Biochemist: The target is the bacterial His-Xaa-Ser system protein HxsD: MLERVISFDPAAYSLETIQRAAYRYIDKFSIGFNVKEASIDCILQFDKEVDDLDGVIQDFRKEVLDQHLRARIAKETESIRHLILAHAFSRTGLV

The starting minibinder is: SNIKLMLIRREGVTAVLIYDTDKGIVTIIAEKDGKVLERTVPLSDMDLALAIKNEFLFELLNQ

A model of the two together, with the target as the first chain:
């Protein structure tokens, strides 16, 4: 069992975002989370047979960024949709 | 191996997702002070699995 610790700034990435990325990488490693006030520490546990451990970690970091961008786009789209619906209902005068 | 874990420790709550890729399931277990919540869902439904994890954490942190 090989172990690596990586950390994320909770002001930059939510725990949920990191967990979504980890879910997609569950075939590569097991993961534990230690949530602190200024850090989210991730303890990655790899099987001994894993090739290119550093490459997997870099790919995981890329997936965290991708999940962050997906979440940001979804939130921005939802806000625009709510504004469009609020405007439409206001103009139609629905009773 | 066919079993992988996602472990979360937070404010006295321990939550674990136990992935069984052969059976295509994930089991979510959360515990605080002897109270245990558990549910099994399809591995392919990430949104459901993570929503249950969040519901369990919310319930145990707010008891």
């Amino acid at each position: 069992m090989l172990e690596r610790v990586i950390s994320f700034d909770p002001a930059a990435y939510s725990l949920e975002t990191i967990q979504r990325a980890a879910y997609r990488y569950i075939d590569k490693f097991s993961i534990g989370f230690n949530v602190k006030e200024a850090s989210i520490d991730c303890i990655l546990q790899f099987d001994k047979e894993v090739d290119d451990l550093d490459g997997v970690i870099q790919d995981f970091r890329k997936e965290v960024l991708d999940q962050h961008l997906r979440a940001r786009i979804a939130k921005e789209t939802e806000s625009i949709r709510h504004l469009i619906l609020a405007h439409a209902f206001s103009r139609t005068g629905l009773v | 191996s066919n079993i992988k874990l996602m472990l979360i420790r937070r404010e006295g709550v321990t939550a674990v997702l136990i992935y069984d890729t052969d059976k295509g399931i994930v089991t979510i277990i959360a515990e605080k002070d002897g109270k245990v919540l558990e549910r099994t869902v399809p591995l392919s439904d990430m949104d459901l699995a993570l929503a249950i994890k969040n519901e369990f954490l919310f319930e145990l942190l707010n008891q």

Structural biologist: Every structure and binding outcome we discuss is computed rather than measured.

Biochemist: Could the swap K4->R boost the binder's affinity for the target?

Structural biologist: No, predicted binding stays about level. On the binder's first strand, K4 lies against target I26, F29 and S30 and forms a salt bridge with target D47. Arginine, also long and positive, does the same and adds hydrogen bonds to the backbone of target I26 and D27, without evident benefit. The starting design remains the parent, our running best.

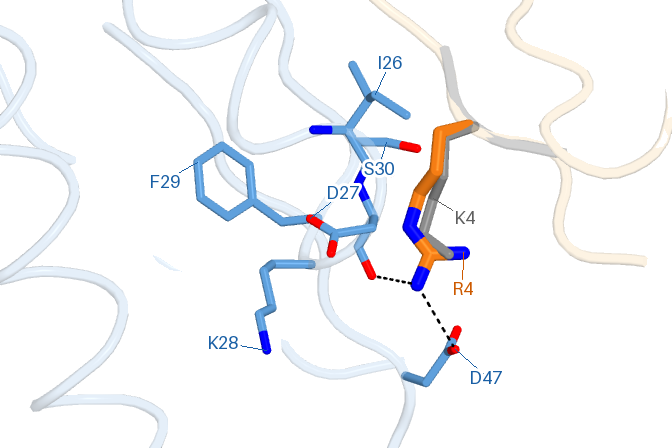
K4->R beside target I26, D27, F29, S30 and D47, with the old side chain gray, the new one orange and target residues blue. The close-ups each come from a single predicted structure, whose polar contacts are dashed; some don't hold up in repeat predictions, and the text doesn't count them.

Biochemist: Should M6->Q/D47->M be considered a gain-of-binding variant?

Structural biologist: No, it is predicted to lose binding. First-strand M6 nestles among target Q19, A22, Y23, I31 and F33, while D47 on the binder's helix pairs with target R20. The variant cannot be placed reliably. A polar amide in a greasy patch or the missing charge could each be responsible.

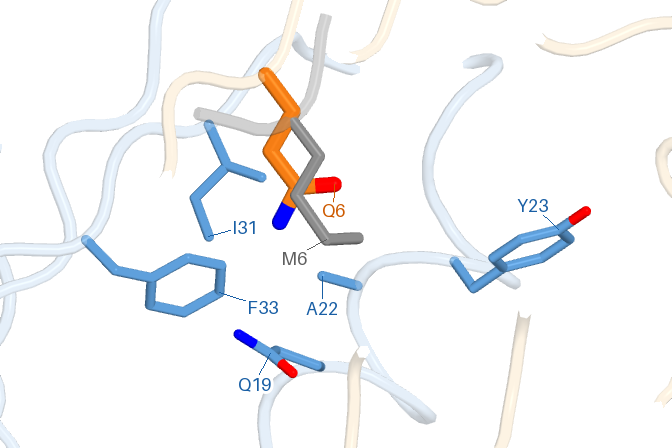
M6->Q, overlaid on the parent's pose, among target Q19, A22, Y23, I31 and F33.

Biochemist: Say we put L7->F/L43->F into the binder. Gain, loss, or no real change?

Structural biologist: No real change is predicted, so the parent stays. Binder position 7 bonds backbone to backbone with target I31 and F33, which either residue can do. In a binder loop, F43 keeps leucine's contacts with target Y23 and also reaches I26, but binder Y19 loses touch with that target tyrosine.

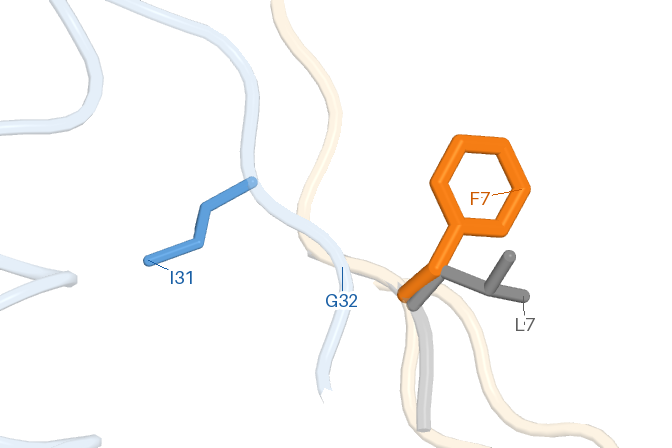
L7->F next to target I31 and G32.

Biochemist: Estimate whether L50->D improves, impairs, or maintains binding.

Structural biologist: It likely impairs it, by the prediction. L50, on the binder's helix, rests against target R20 and Y23, and with aspartate no dependable binding mode emerges. A short, charged side chain is presumably a poor cover for the tyrosine ring and the arginine's hydrocarbon stem.

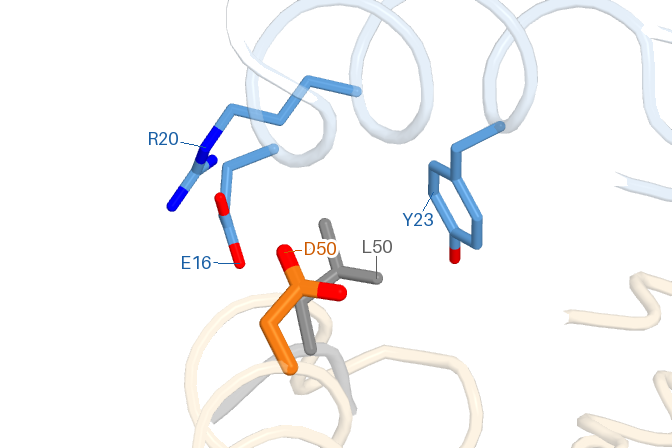
L50->D near target E16, R20 and Y23.

Biochemist: How would you tag I8->N/A49->G: better, worse, or tie?

Structural biologist: Worse, as modelled. First-strand I8 only grazes target Q19 and F33, and A49 in the binder's helix meets target Y23. The variant's placement is uncertain. Asparagine tends to suit strands poorly and glycine loosens helices, so the cost may lie in the binder's own fold.

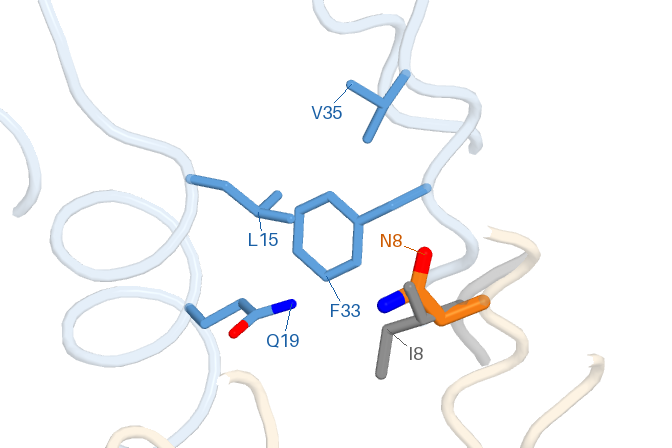
I8->N, superimposed on the parent's pose, with target L15, Q19, F33 and V35.

Biochemist: Would M6->L be a gain or a loss for binding?

Structural biologist: A predicted loss. Methionine fits between the target's helix, at Q19, A22 and Y23, and its strand, at I31 and F33. Leucine yields no trustworthy arrangement. Since both are hydrophobic, I infer that this site prefers a flexible, unbranched shape.

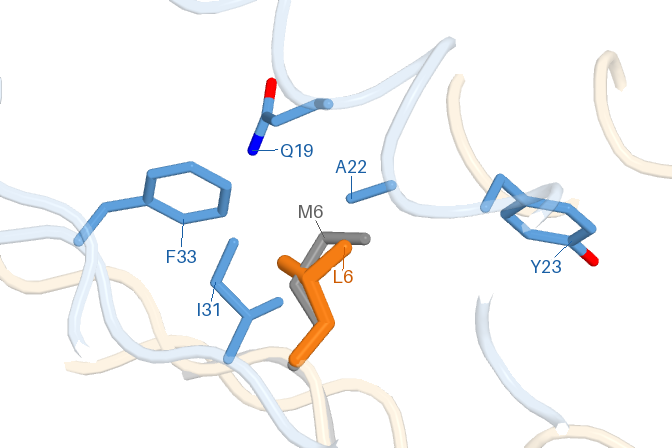
M6->L surrounded by target Q19, A22, Y23, I31 and F33.

Biochemist: Could L5->T/L7->T strengthen binding?

Structural biologist: Yes, it is expected to, and this variant becomes the parent. Both first-strand positions keep their backbone hydrogen bonds, 5 to target S30 and I31, and 7 to target I31 and F33, so the contacts don't explain the gain. Threonine branches at its beta carbon and favors strands, which may steady this pairing.

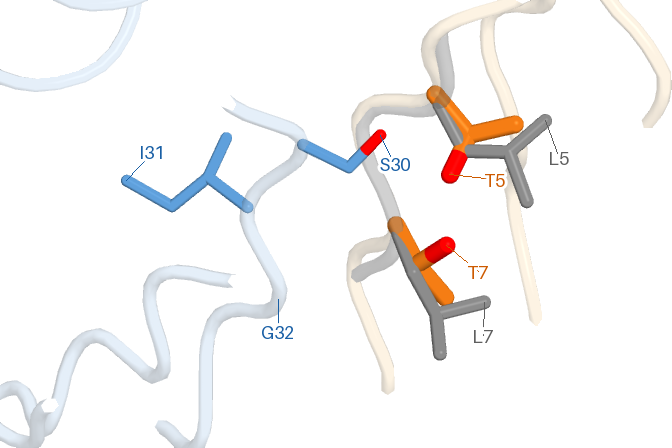
L5->T/L7->T alongside target S30, I31 and G32.

Biochemist: Does T21->F count as a gain-of-binding variant?

Structural biologist: Yes, it gains predicted binding and is carried forward. Threonine in this binder loop makes no lasting contact, whereas phenylalanine reaches target I26 and D27. Binder R9 also gains backbone pairing with target F33, though binder L17 and L43 stop packing against target Y23. Covering more of the target helix's end plausibly supplies the benefit.

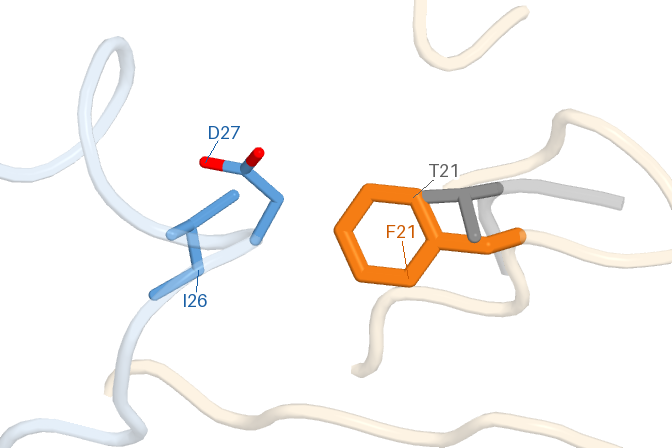
T21->F beside target I26 and D27.

Biochemist: Suppose we introduce K4->H/M46->I. Gain, loss, or no real change?

Structural biologist: Loss, in the model. Binder H4 stays near target I26, bonding to its backbone, but lacks the salt bridge to target D47. On the binder's helix, M46 spans target R20 and Y23, while isoleucine reaches only Y23. Either shortfall could matter.

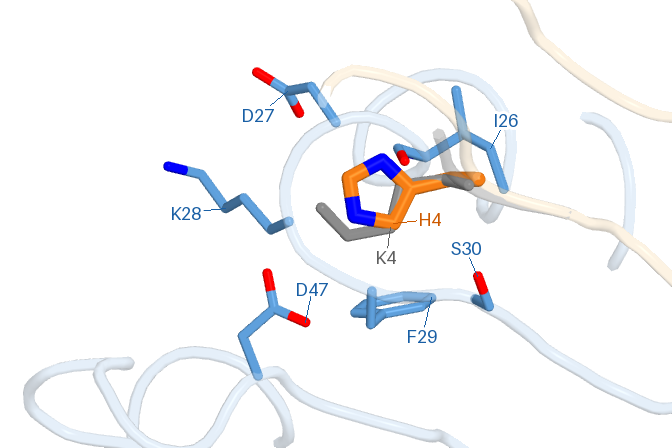
K4->H with target I26, D27, F29 and D47.

Biochemist: What is your estimate for K4->V/K53->S: does it improve, impair, or maintain binding?

Structural biologist: It is predicted to impair it severely. Valine still touches target I26 and S30 but gives up F29 and the bridge to target D47. K53 on the binder's helix hydrogen-bonds to target Q19, which serine hardly reaches. Shortening both lysines probably sacrifices useful polar links.

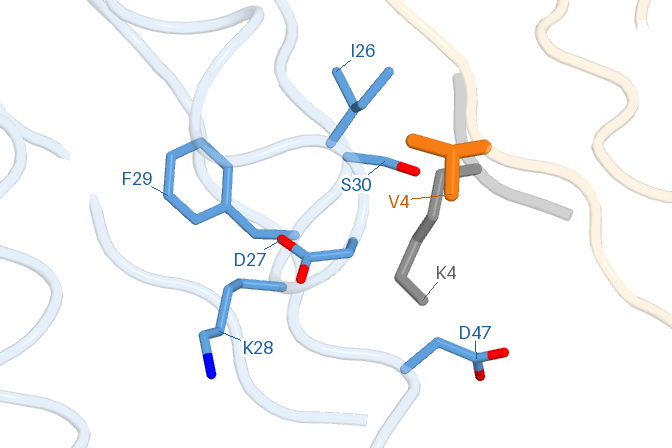
K4->V with target I26, F29, S30 and D47.

Biochemist: Better, worse, or tie for R9->K/L50->E?

Structural biologist: Worse, by the computation. First-strand K9 keeps the backbone pairing with target F33 and extends it to V35. Binder E50, however, trades leucine's packing against target R20 and Y23 for a negative charge near target E16. Repulsion and lost packing are plausible causes, consistent with L50->D.

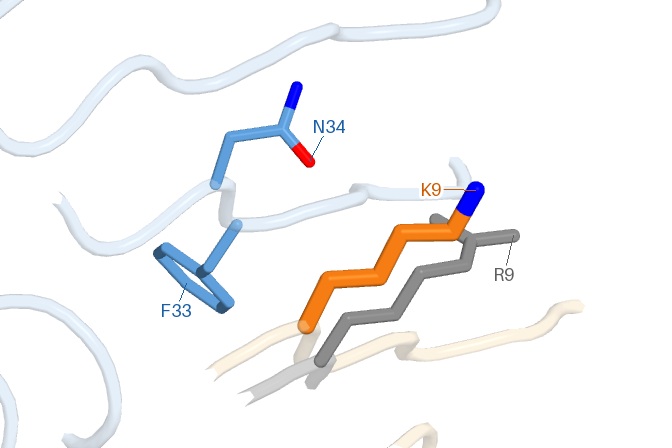
R9->K next to target F33 and N34.

Biochemist: Would E11->K/M46->L be a gain or a loss?

Structural biologist: A computed loss. Binder loop position 11 has no persistent target contact with either charge. L46, like isoleucine earlier, holds target Y23 but lets go of R20, and binder M6, A49 and L50 all slip off that tyrosine. This hints that methionine's reach matters, though neither variant isolates it.

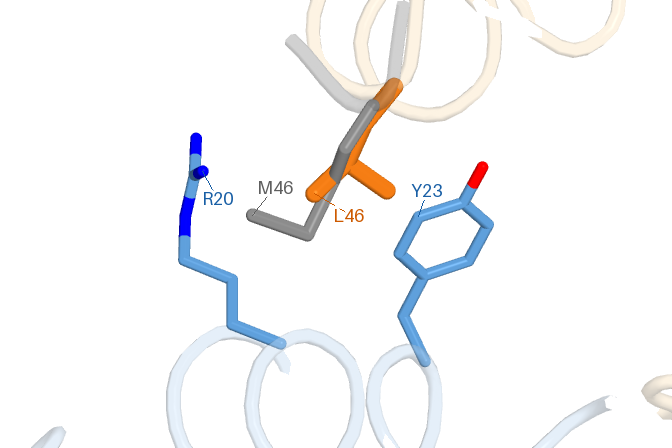
M46->L facing target R20 and Y23.

Biochemist: Could K4->R/L50->Y boost affinity?

Structural biologist: No, predicted binding falls sharply. Binder R4 retains the bridge to target D47. Y50 contacts target R20 and Q19, bonding to the latter's backbone, but leaves target Y23, as do binder L43 and A49. K4->R alone is about neutral in the starting design, so I suspect the bulky tyrosine.

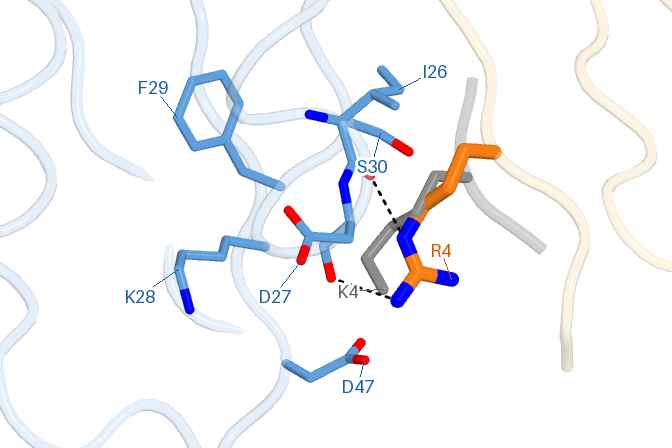
K4->R among target I26, D27, F29, S30 and D47.

Biochemist: Should we consider F21->I/V26->L a gain-of-binding variant?

Structural biologist: No, it loses binding in the prediction. Binder I21 keeps target D27 but misses I26, which phenylalanine covers. Position 26, on the binder's third strand, merely brushes target Y23 before and after. Losing the ring's hydrophobic contact may be the cost, though the other swap could contribute.

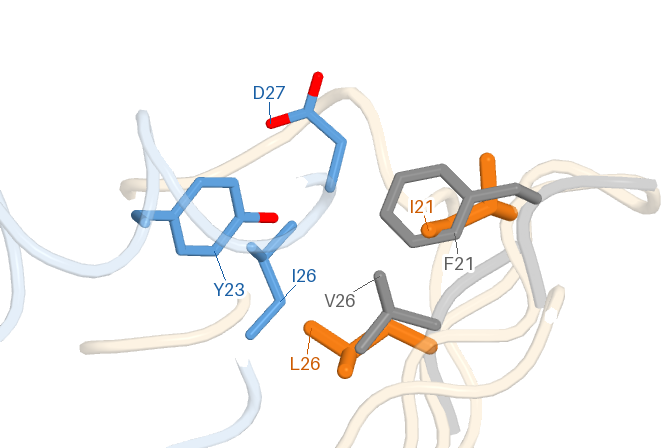
F21->I/V26->L near target Y23, I26 and D27.

Biochemist: Say the binder carries L43->R/K53->R. Gain, loss, or little change?

Structural biologist: A large predicted loss. Binder L43 makes a backbone hydrogen bond to target Y23, whereas R43 finds no stable contact. R53 preserves the hydrogen bond to target Q19, but binder A49 and L50 lose target Y23 and R20, respectively. The added charge in the loop may unsettle the neighboring helix.

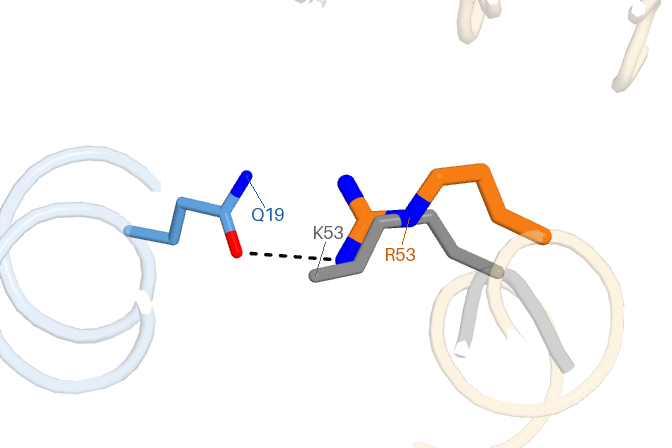
K53->R beside target Q19.

Biochemist: Do you estimate that Y19->F/A49->I improves, impairs, or maintains binding?

Structural biologist: It greatly improves predicted binding and becomes the parent. On the binder's second strand, F19 lies against target Y23 and I26 just as tyrosine does. Binder I49 only skims target Y23, less contact than alanine makes, while binder M6 and L50 leave that ring and L50 picks up target Q19. These contacts don't account for the gain. Dropping a hydroxyl and adding hydrophobic bulk might improve the binder's internal packing, but neither swap can be credited alone.

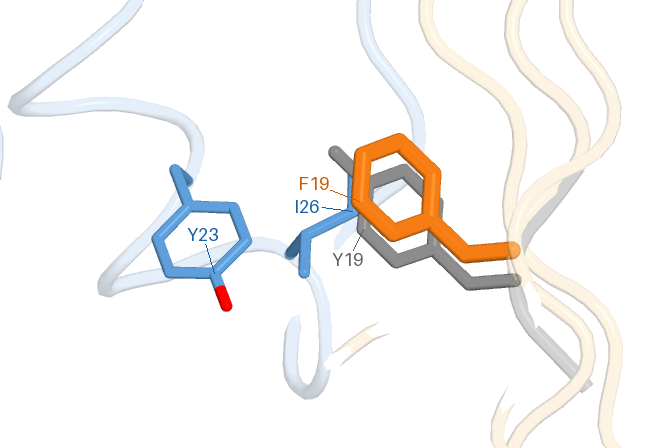
Y19->F facing target Y23 and I26.

Biochemist: Is F21->Y/D47->L better, worse, or a tie?

Structural biologist: Far worse, as predicted. Binder Y21 hydrogen-bonds to the backbone of target D27 but loses target I26. Binder L47, being uncharged, cannot keep the salt bridge with target R20 and scarcely meets it. Both losses may count.

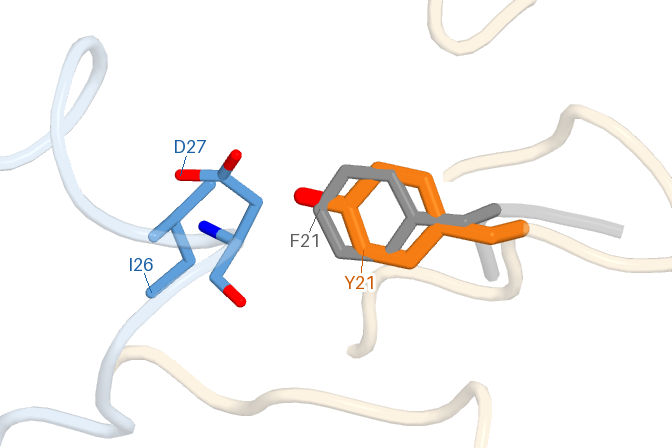
F21->Y next to target I26 and D27.

Biochemist: Would T7->K/L50->D bring a gain or a loss?

Structural biologist: A loss is expected. Binder K7 maintains the backbone pairing. Where leucine rests against target Q19 and R20, D50 bridges to R20 and hydrogen-bonds to target Y23. But it sits near the like-charged target E16, and binder D47 loses its own bridge, so the new bonds seem to come at a price.

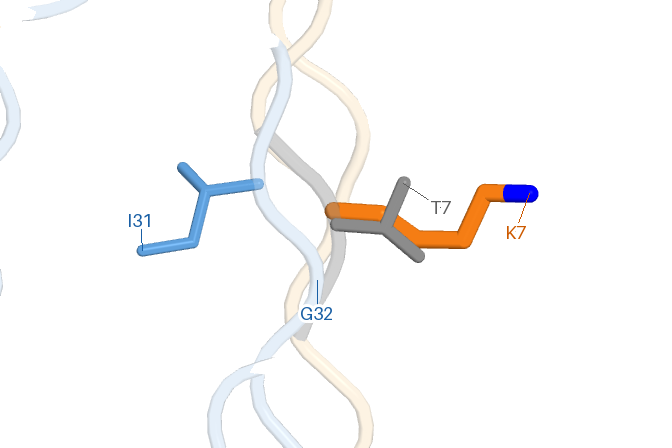
T7->K alongside target I31 and G32.

Biochemist: Could T7->Y tighten binding?

Structural biologist: No, modelled binding drops. Tyrosine keeps the backbone bonds to target I31 and F33 and even adds contact with G32, so the contacts offer no clear cause. Threonine's preference for strands may be worth more than the extra surface.

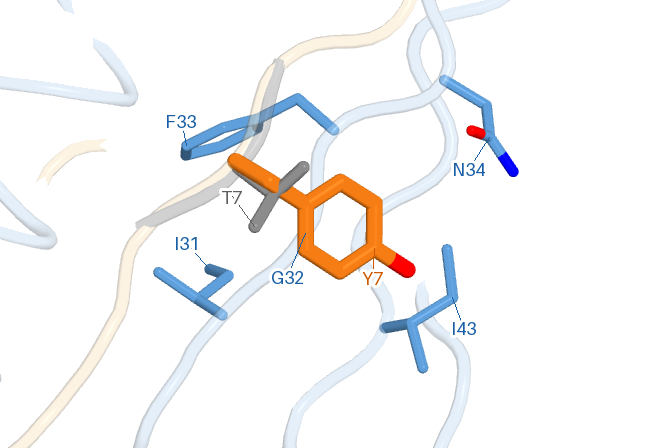
T7->Y near target I31, G32, F33, N34 and I43.

Biochemist: Which design comes out best overall?

Structural biologist: The one carrying L5->T/L7->T/Y19->F/T21->F/A49->I, which has a confidently modelled interface and is predicted to bind far better than the start: SNIKTMTIRREGVTAVLIFDFDKGIVTIIAEKDGKVLERTVPLSDMDLILAIKNEFLFELLNQ

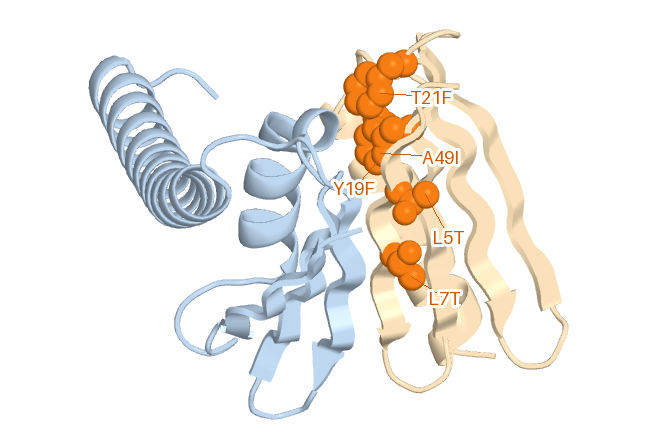
The whole final complex, with the target pale blue, the binder pale orange and side chains that differ from the start as orange spheres.

Biochemist: So what does this target want from a binder?

Structural biologist: The predictions favor a strand whose backbone, at binder positions 5, 7 and 9, pairs with target I31, F33 and V35, with threonines preferred jointly at 5 and 7. That strand does best with a long positive side chain at 4 to reach target D47, and methionine at 6 between the target's helix and strand.

Against the target helix, they favor phenylalanine at binder position 21, and F19 together with I49. They also favor keeping binder M46, D47 and L50 around target R20, L43 by target Y23, and K53 by target Q19, although of these only L50 has support from a single swap.

They argue against an acid at binder position 50, leucine at 6 and tyrosine at 7. More tentatively, from paired swaps, they disfavor shortening the lysines at 4 and 53, branched residues at 46, arginine at 43, tyrosine at 50, removing the charge at 47, and side chains at 21 that miss target I26.